Stepwise redesign of a nanobody against cytidine deaminase

The target is a bacterial cytidine deaminase, and the binder is a nanobody; residues are numbered sequentially along each chain as shown.

Target sequence: MLINDKVLLQMANDARKNAYCPYSKFPVGAALLCSDGAVFTGVNVENAVNGLSICAERTAIFKAISEGHHDFVKLAVSCASDACRPCGACRQVIFEHAPEIEILMGNPDGSFVRTTIRDLLPEAFERPG

Starting nanobody sequence: QVQLQESGGGLEQPGGSLRLSCATSGVTSPIYVVGWYRQAPGKQRELVATFVRDDEILYADFVEGRFTISRDNAKNTVYLQMNGLRPEDTAVYYCHALIYDKAEGLYKPYWGQGTQVTVSS

Backbone model:
Amino acid sequence: MLINDKVLLQMANDARKNAYCPYSKFPVGAALLCSDGAVFTGVNVENAVNGLSICAERTAIFKAISEGHHDFVKLAVSCASDACRPCGACRQVIFEHAPEIEILMGNPDGSFVRTTIRDLLPEAFERPG
Amino acid sequence: QVQLQESGGGLEQPGGSLRLSCATSGVTSPIYVVGWYRQAPGKQRELVATFVRDDEILYADFVEGRFTISRDNAKNTVYLQMNGLRPEDTAVYYCHALIYDKAEGLYKPYWGQGTQVTVSS
Repeated sequence: MLINDKVLLQMANDARKNAYCPYSKFPVGAALLCSDGAVFTGVNVENAVNGLSICAERTAIFKAISEGHHDFVKLAVSCASDACRPCGACRQVIFEHAPEIEILMGNPDGSFVRTTIRDLLPEAFERPG
Repeated sequence: QVQLQESGGGLEQPGGSLRLSCATSGVTSPIYVVGWYRQAPGKQRELVATFVRDDEILYADFVEGRFTISRDNAKNTVYLQMNGLRPEDTAVYYCHALIYDKAEGLYKPYWGQGTQVTVSS
């Protein structure tokens, strides 16, 4: 039993307010829907060393995994850009944990573009075997 | 301990009205959504109407102004006033809430047992 897509995107948008983004000044929020209906939110948490910054999508996924949730069905991402897109590193992390997940890329007006991780990361890296 | 209990379903004629109630109990954390979903035989469960956060309301398009969601916070009860009923409104209606769980750091879903609404054809 799964919540409405507009509600999930609103949860991602509400989470943005907690972002730690002093360097980019670009808050991003994510809402991760699990198969049992639970929702984890995440925000970008930046670091002065850019390589140590963590995106909203990854904070939500890592939180969920650390709490024992592994079955992810939908991920909403919200920011000030049209069709708020996960970055490449986040696409690889999303693919690792939920290769069939739907992604809602939010627009500032509350609408969204629906896609899948497979469309965002074609030919994704997988270990041989 | 969170419990949602629906009531008010029944049999009605086309064009008739029903009022559904959802009593909530055991809530100790902020409620993100509380509202109504329905499931007709052979179909997936779908949103009807919900409160989001405090007083924002989202209606499904098929409602077309016929249903109104409301709440009485003193009674911890959410209502769905259903007017202009049609045979396609026949379904089990479920109360749904999404409530923050501080111990797990997540929003947890809760569902009632459902109340049947039948509109004669």

Every structure and every binding outcome described here came from a computer model, and none of it was measured in the laboratory.

1. The first variant was Val33His, in CDR1. In the incumbent, here the starting design, Val33 only grazed the target's Val7. Were the binder to take on Val33His, the predicted result would be a loss of binding. His33 rested more fully against Val7, and two neighbors shifted: Val52 reached the target's Gln10 and His96 reached Ile3, while Pro109 lost Ala38. The larger ring was perhaps too bulky for this spot, despite the added contact.

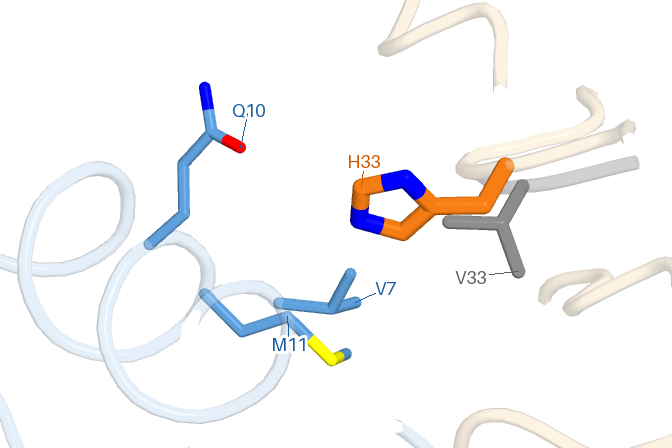
Val33His in close-up, with the old side chain in gray, the new one in orange and the target's Val7, Gln10 and Met11 in blue. Dashes in these pictures mark polar contacts in a single prediction; the text counts only contacts that most of the models share.

2. The second variant paired Tyr32Ile in CDR1 with Thr50Trp in CDR2. Tyr32 lay against the target's Met11 and Asp14 and hydrogen-bonded to Asp14; Thr50 made only slight contact with Val7. Following Tyr32Ile/Thr50Trp, this binder was predicted to bind the target much less tightly. The model could not place either new side chain with confidence. Isoleucine cannot replace tyrosine's hydrogen bond, which may be part of the reason, but the pair leaves the two swaps unseparated.

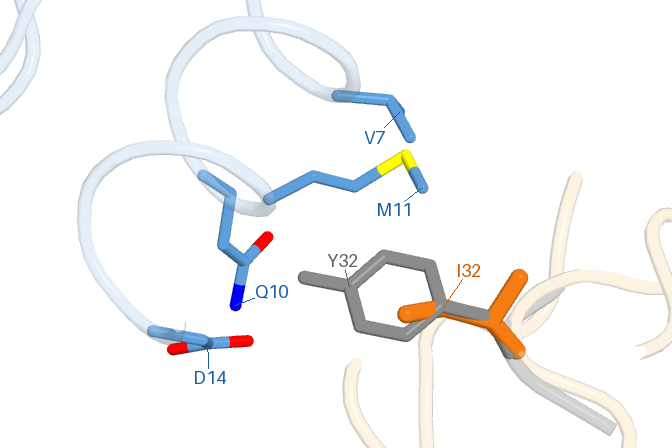
The Tyr32Ile swap beside the target's Val7, Gln10, Met11 and Asp14.

3. Next came Leu58Gly, in CDR2. Leu58 lay along the target's Lys6. With Leu58Gly in place, predicted binding stayed about level, so the incumbent was kept. Gly58 had no lasting contact with the target. Tyr37's side chain moved its hydrogen bond from the backbone of the target's Asn4 to that of Leu2, and Leu106 lost Ala38. Leucine's contact with Lys6 probably contributed little, since removing the whole side chain cost so little.

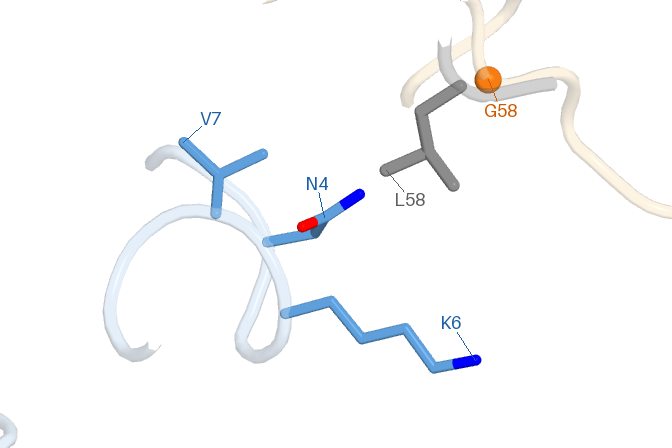
Leu58Gly and the target's Asn4, Lys6 and Val7.

4. Tyr107Ile tested CDR3. Tyr107 touched the target's Met11 and Thr41, and its backbone hydrogen-bonded to the backbone of Val39. When Tyr107Ile was modeled, the complex with the target was predicted to be destabilized. Ile107 kept Met11 and the backbone bond but lost Thr41. Elsewhere, Tyr32 lost its hydrogen bond to Asp14, and Leu106 and Pro109 both lost Ala38, while Val33 and Leu58 gained Val7 and Val52 gained Gln10. A likely reason is that isoleucine is smaller than tyrosine and lacks its aromatic ring.

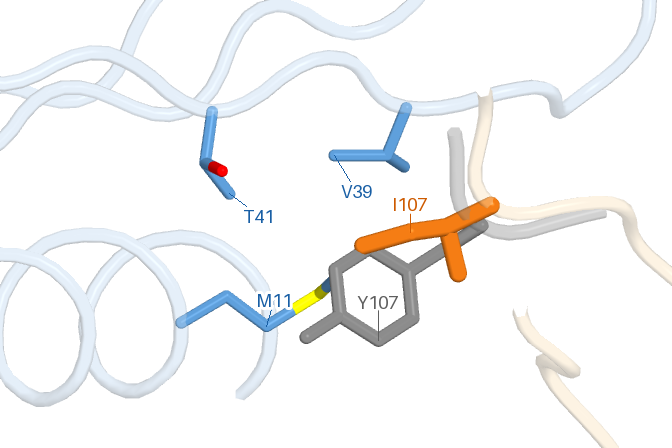
Tyr107Ile near the target's Met11, Val39 and Thr41.

5. One position earlier in CDR3, the swap was Leu106Met. Leu106 sat against the target's Ala38 and Phe40. Once Leu106Met was made, the interaction with the target was predicted to be strengthened, and this variant became the incumbent. Met106 touched the same two residues, and Tyr107 lost Thr41. The contacts do not explain the gain; methionine's longer, more flexible side chain may simply have suited this greasy patch better.

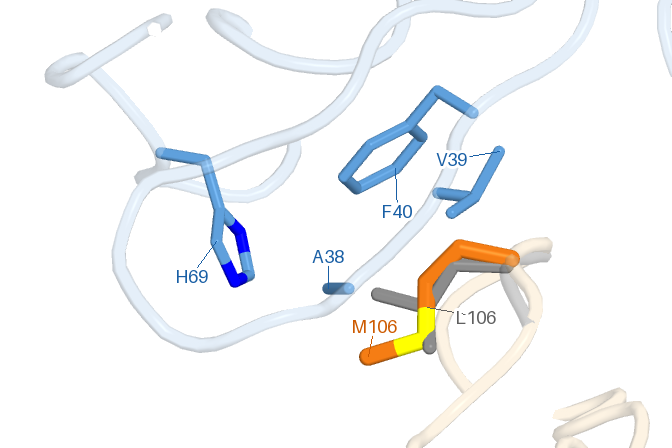
Leu106Met against the target's Ala38, Val39, Phe40 and His69.

6. On top of Met106, Ala103Arg and Glu104Arg were made together in CDR3. Ala103 brushed the target's Glu67, and Glu104 lightly touched Phe40, Glu67 and His69. Were the binder to take on Ala103Arg/Glu104Arg, the predicted result would be essentially no change in binding, and neither swap was kept. Arg103 found no stable partner, Arg104 still grazed Phe40 and Glu67, and Met106 gained His69. Positive charge should suit Glu67, but neither arginine formed a salt bridge with it, which may be why little was gained.

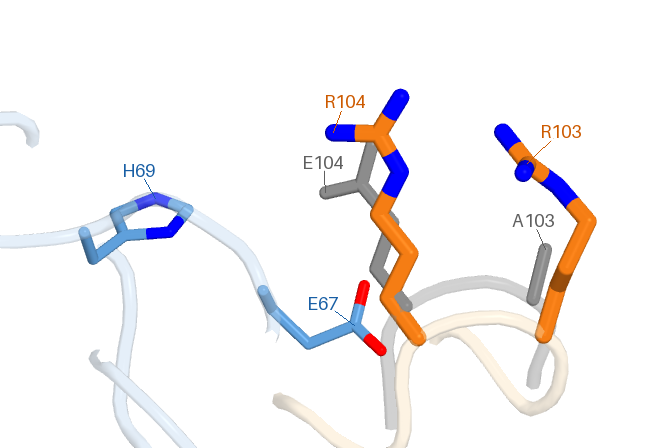
Glu104Arg and Ala103Arg beside the target's Glu67 and His69.

7. This variant joined Arg53Phe in CDR2 to Tyr107Glu in CDR3. Arg53 contacted the target's Gln10 and Asp14 and formed a salt bridge with Asp14; Tyr107 contacted Met11 and held its backbone bond to Val39. Following Arg53Phe/Tyr107Glu, the binder was predicted to bind the target much less tightly. Phe53 rested on Met11 and Asp14, and Glu107 kept both of Tyr107's interactions, but Tyr32 lost its contacts with Met11 and Asp14. Val52 gained Gln10 and Met106 gained His69. Setting a charged glutamate against greasy Met11 is a plausible cause, though the pair does not isolate it.

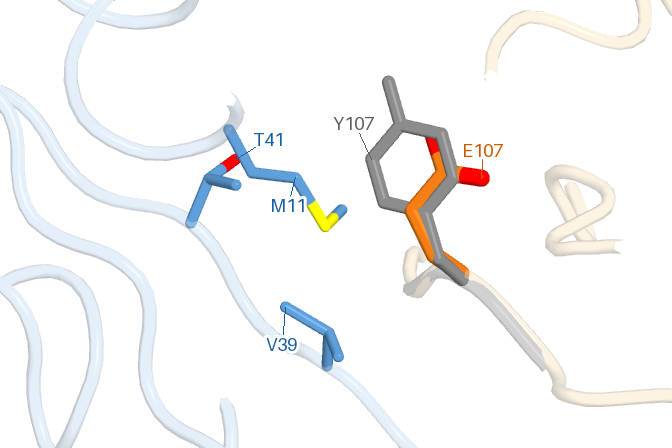
Tyr107Glu and the target's Met11, Val39 and Thr41.

8. Position 33 was revisited with Val33Ser. Val33 still made only slight contact with the target's Val7. With Val33Ser in place, predicted binding rose, and the swap was carried forward alongside Leu106Met. Ser33 also just grazed Val7, while Tyr37 now rested against Asn4. Serine is smaller than valine, and histidine, which did worse here, is larger, so this site may favor a small side chain.

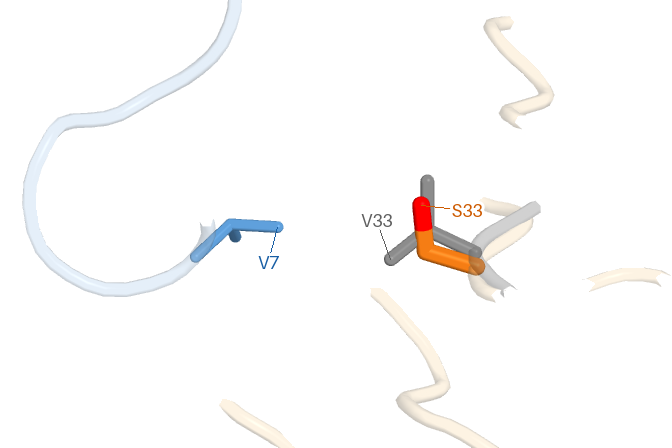
Val33Ser beside the target's Val7.

9. Thr50Pro altered CDR2, where Thr50 had a glancing contact with the target's Val7. When Thr50Pro was modeled, the complex with the target was predicted to be destabilized. Pro50 kept the same slight contact, His96 gained Ile3, and Trp111's side chain gained a hydrogen bond to the backbone of Met1. The contacts therefore do not account for the loss; proline's rigidity may have disturbed the loop.

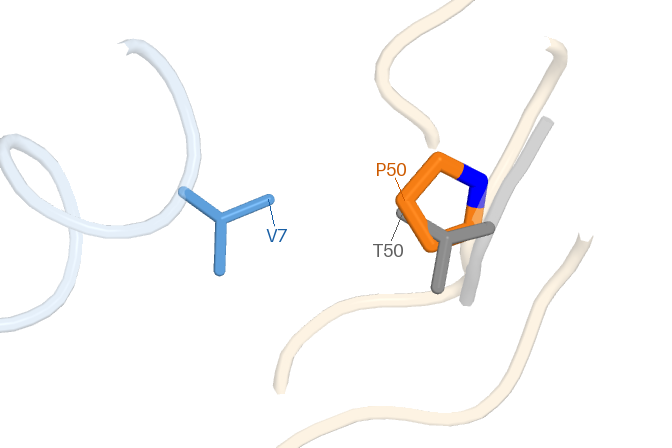
Thr50Pro near the target's Val7.

10. Arg53Leu changed CDR2 alone. Arg53 lay against the target's Asp14 in a salt bridge, but also sat near the like-charged Lys17. Once Arg53Leu was made, the interaction with the target was predicted to be preserved about as in the incumbent, which stayed in place. Leu53 merely skimmed Asp14. Losing the attraction to Asp14 may have been offset by losing the repulsion from Lys17.

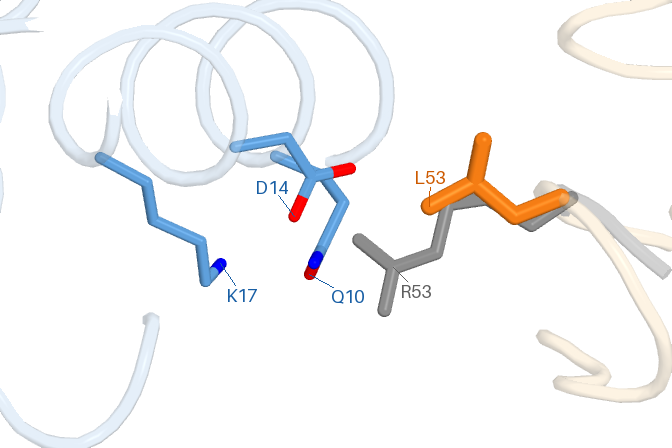
Arg53Leu with the target's Gln10, Asp14 and Lys17.

11. Tyr32Asn returned to CDR1. Tyr32 touched the target's Met11 and Asp14, and its side chain hydrogen-bonded to Asp14 and to the backbone of Met11. Were the binder to take on Tyr32Asn, the predicted result would be a loss of binding. Asn32 still met Met11, but both hydrogen bonds and the Asp14 contact were gone; Val52 gained Gln10. Asparagine is polar too, but it is shorter and has no ring, so it probably could not span the same ground.

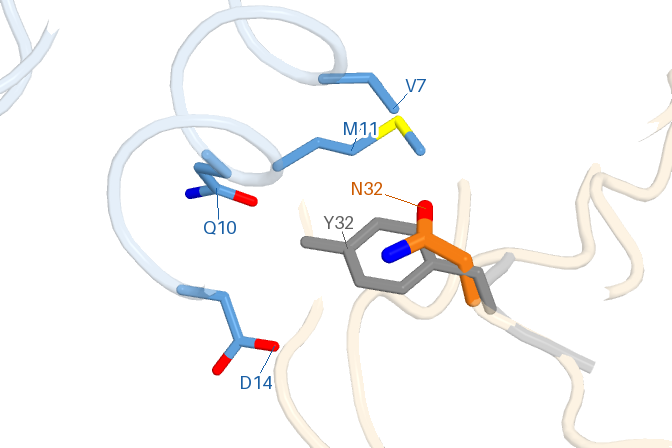
Tyr32Asn and the target's Val7, Gln10, Met11 and Asp14.

12. Tyr32Ile was then combined with Arg53Tyr, replacing Tyr32's contacts with Met11 and Asp14 as well as Arg53's salt bridge to Asp14. Following Tyr32Ile/Arg53Tyr, this binder was predicted to bind the target less tightly. Ile32 had no lasting contact. Tyr53 met Met11 and Asp14, Val52 gained Gln10, and Tyr107 gained Val39. An aromatic residue at 53 apparently did not make up for the one lost at 32, although the two effects cannot be split here.

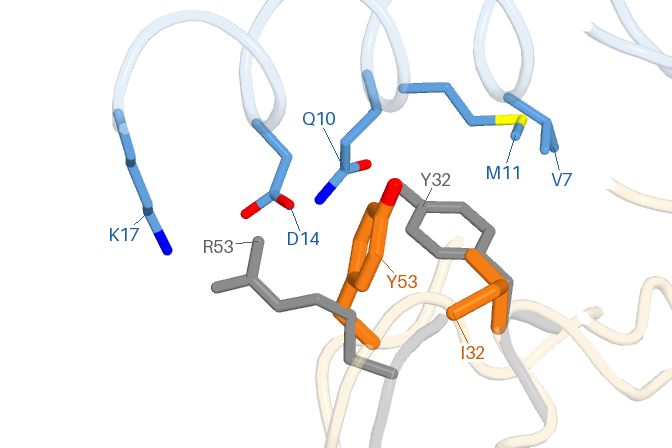
Arg53Tyr and Tyr32Ile around the target's Val7, Gln10, Met11, Asp14 and Lys17.

13. In CDR3, Gly105Arg was paired with Tyr107Phe. Gly105 brushed the target's Phe40 and Lys63; Tyr107 lay on Met11, with its backbone bonded to Val39. With Gly105Arg/Tyr107Phe in place, predicted binding stayed about level, and neither swap was kept. Arg105 formed a salt bridge with Glu67, and Phe107 touched Met11, Val39 and Thr41 while keeping the backbone bond. Tyr32 lost its packing against Asp14. Phenylalanine retains the aromatic ring, which may be what matters at 107, though Arg105 could have masked a cost.

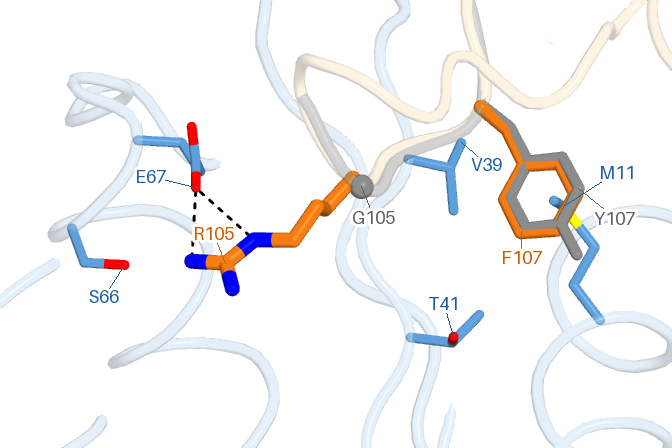
Tyr107Phe and Gly105Arg near the target's Met11, Val39, Thr41, Ser66 and Glu67.

14. Tyr32Ile was next tried alone, again replacing the tyrosine that engaged the target's Met11 and Asp14. When Tyr32Ile was modeled, the complex with the target was predicted to be destabilized. Ile32 kept Met11 but lost Asp14 and both hydrogen bonds. Val52 gained contact with Gln10, and Glu56 gained a hydrogen bond to it. Isoleucine's side chain cannot hydrogen-bond, a likely reason for the loss.

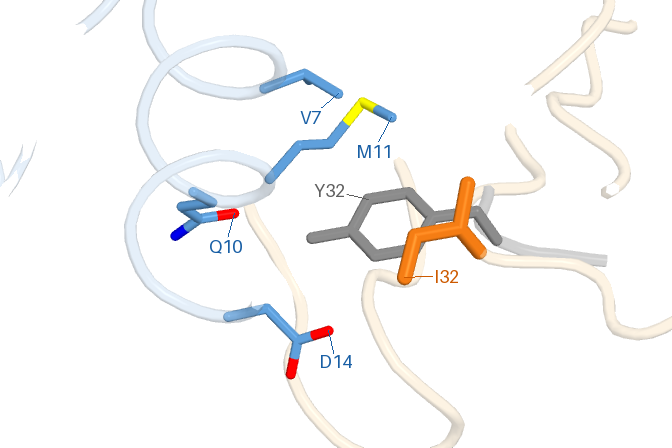
Tyr32Ile by itself, with the target's Val7, Gln10, Met11 and Asp14.

15. His96Pro and Tyr107Val were made together in CDR3. His96 skimmed the target's Ile3, and Tyr107 held Met11 and the backbone bond to Val39. Once His96Pro/Tyr107Val was made, the interaction with the target was predicted to be undermined. Pro96 had no lasting contact, while Val107 kept both of tyrosine's interactions. Nearby, Arg45 lost Met1, Leu98 lost Met11, and Met106 exchanged Ala38 for His69; Val52 gained Gln10. The missing ring at 107 may have contributed, but the proline was not tested separately.

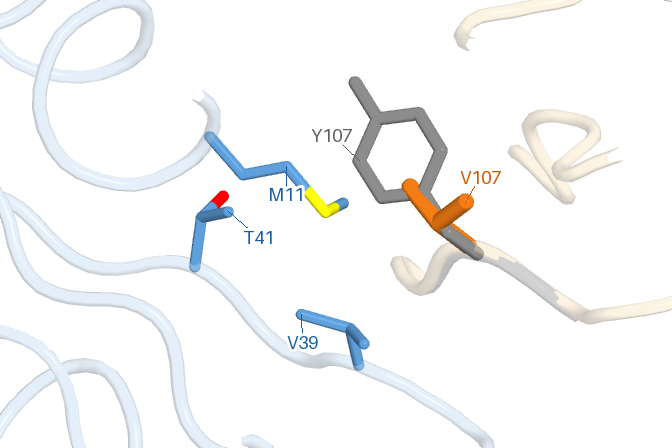
Tyr107Val and the target's Met11, Val39 and Thr41.

16. The last variant combined Val52Ile in CDR2 with Glu104Arg in CDR3. Val52 just reached the target's Gln10, and Glu104 grazed Phe40 and Glu67. Were the binder to take on Val52Ile/Glu104Arg, the predicted result would be an improvement in binding, so both swaps were carried forward. Ile52 rested firmly against Gln10, Arg104 lightly touched Phe40, Glu67 and His69, and Met106 gained His69. Isoleucine's extra bulk and the removal of a negative charge near Glu67 may both have helped; their shares are unknown.

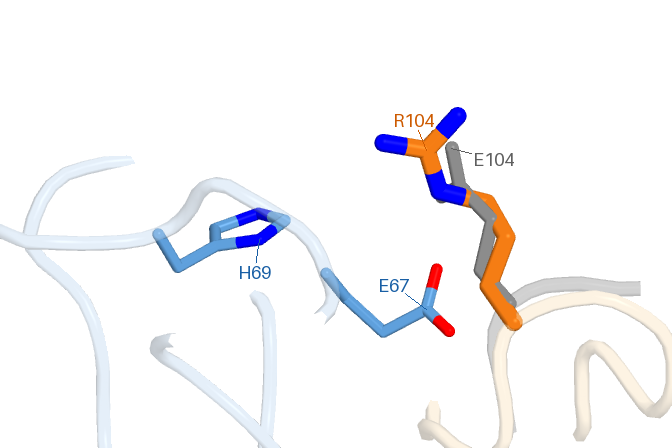
Glu104Arg beside the target's Glu67 and His69.

The best design overall was this last variant, carrying Val33Ser, Val52Ile, Glu104Arg and Leu106Met. It was predicted to bind far better than the starting nanobody.

Final nanobody sequence: QVQLQESGGGLEQPGGSLRLSCATSGVTSPIYSVGWYRQAPGKQRELVATFIRDDEILYADFVEGRFTISRDNAKNTVYLQMNGLRPEDTAVYYCHALIYDKARGMYKPYWGQGTQVTVSS

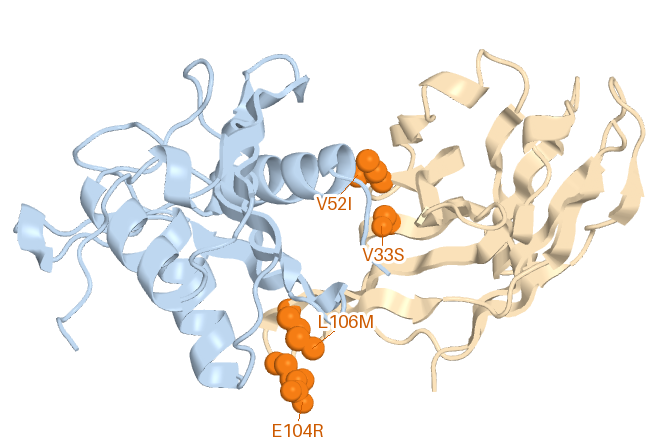
The whole final complex, with the target in pale blue, the binder in pale orange and the side chains that differ from the start as orange spheres.

What this target wants from a binder, as far as the predictions go, is a polar aromatic residue at 32 and an aromatic one at 107. Tyr32 reached both Met11 and Asp14 of the target, and neither asparagine nor isoleucine replaced it. At 107, isoleucine did worse; valine and glutamate also appeared in losing pairs, while phenylalanine held level beside Gly105Arg. The predictions favor keeping a ring there and avoiding a charge against Met11.

Around these anchors, the predictions favor a small residue at 33, near the target's Val7, and methionine at 106, over Ala38, Phe40 and His69. Isoleucine at 52, against Gln10, and arginine at 104, near Glu67, look promising only as a pair. Arginine at 104 made little difference when it came with Ala103Arg. At 50, threonine is the safer choice: proline did worse, and tryptophan appeared in a pair that did much worse.

Other contacts seemed more forgiving. Leu58 and Arg53 could each be replaced singly, by glycine and leucine respectively, with little predicted change, despite the salt bridge from Arg53 to Asp14. A visible contact is therefore not always an important one. The framework residues Tyr37, Arg45, Leu47 and Trp111 lay along the first few residues of the target, but none was varied, so their importance remains open.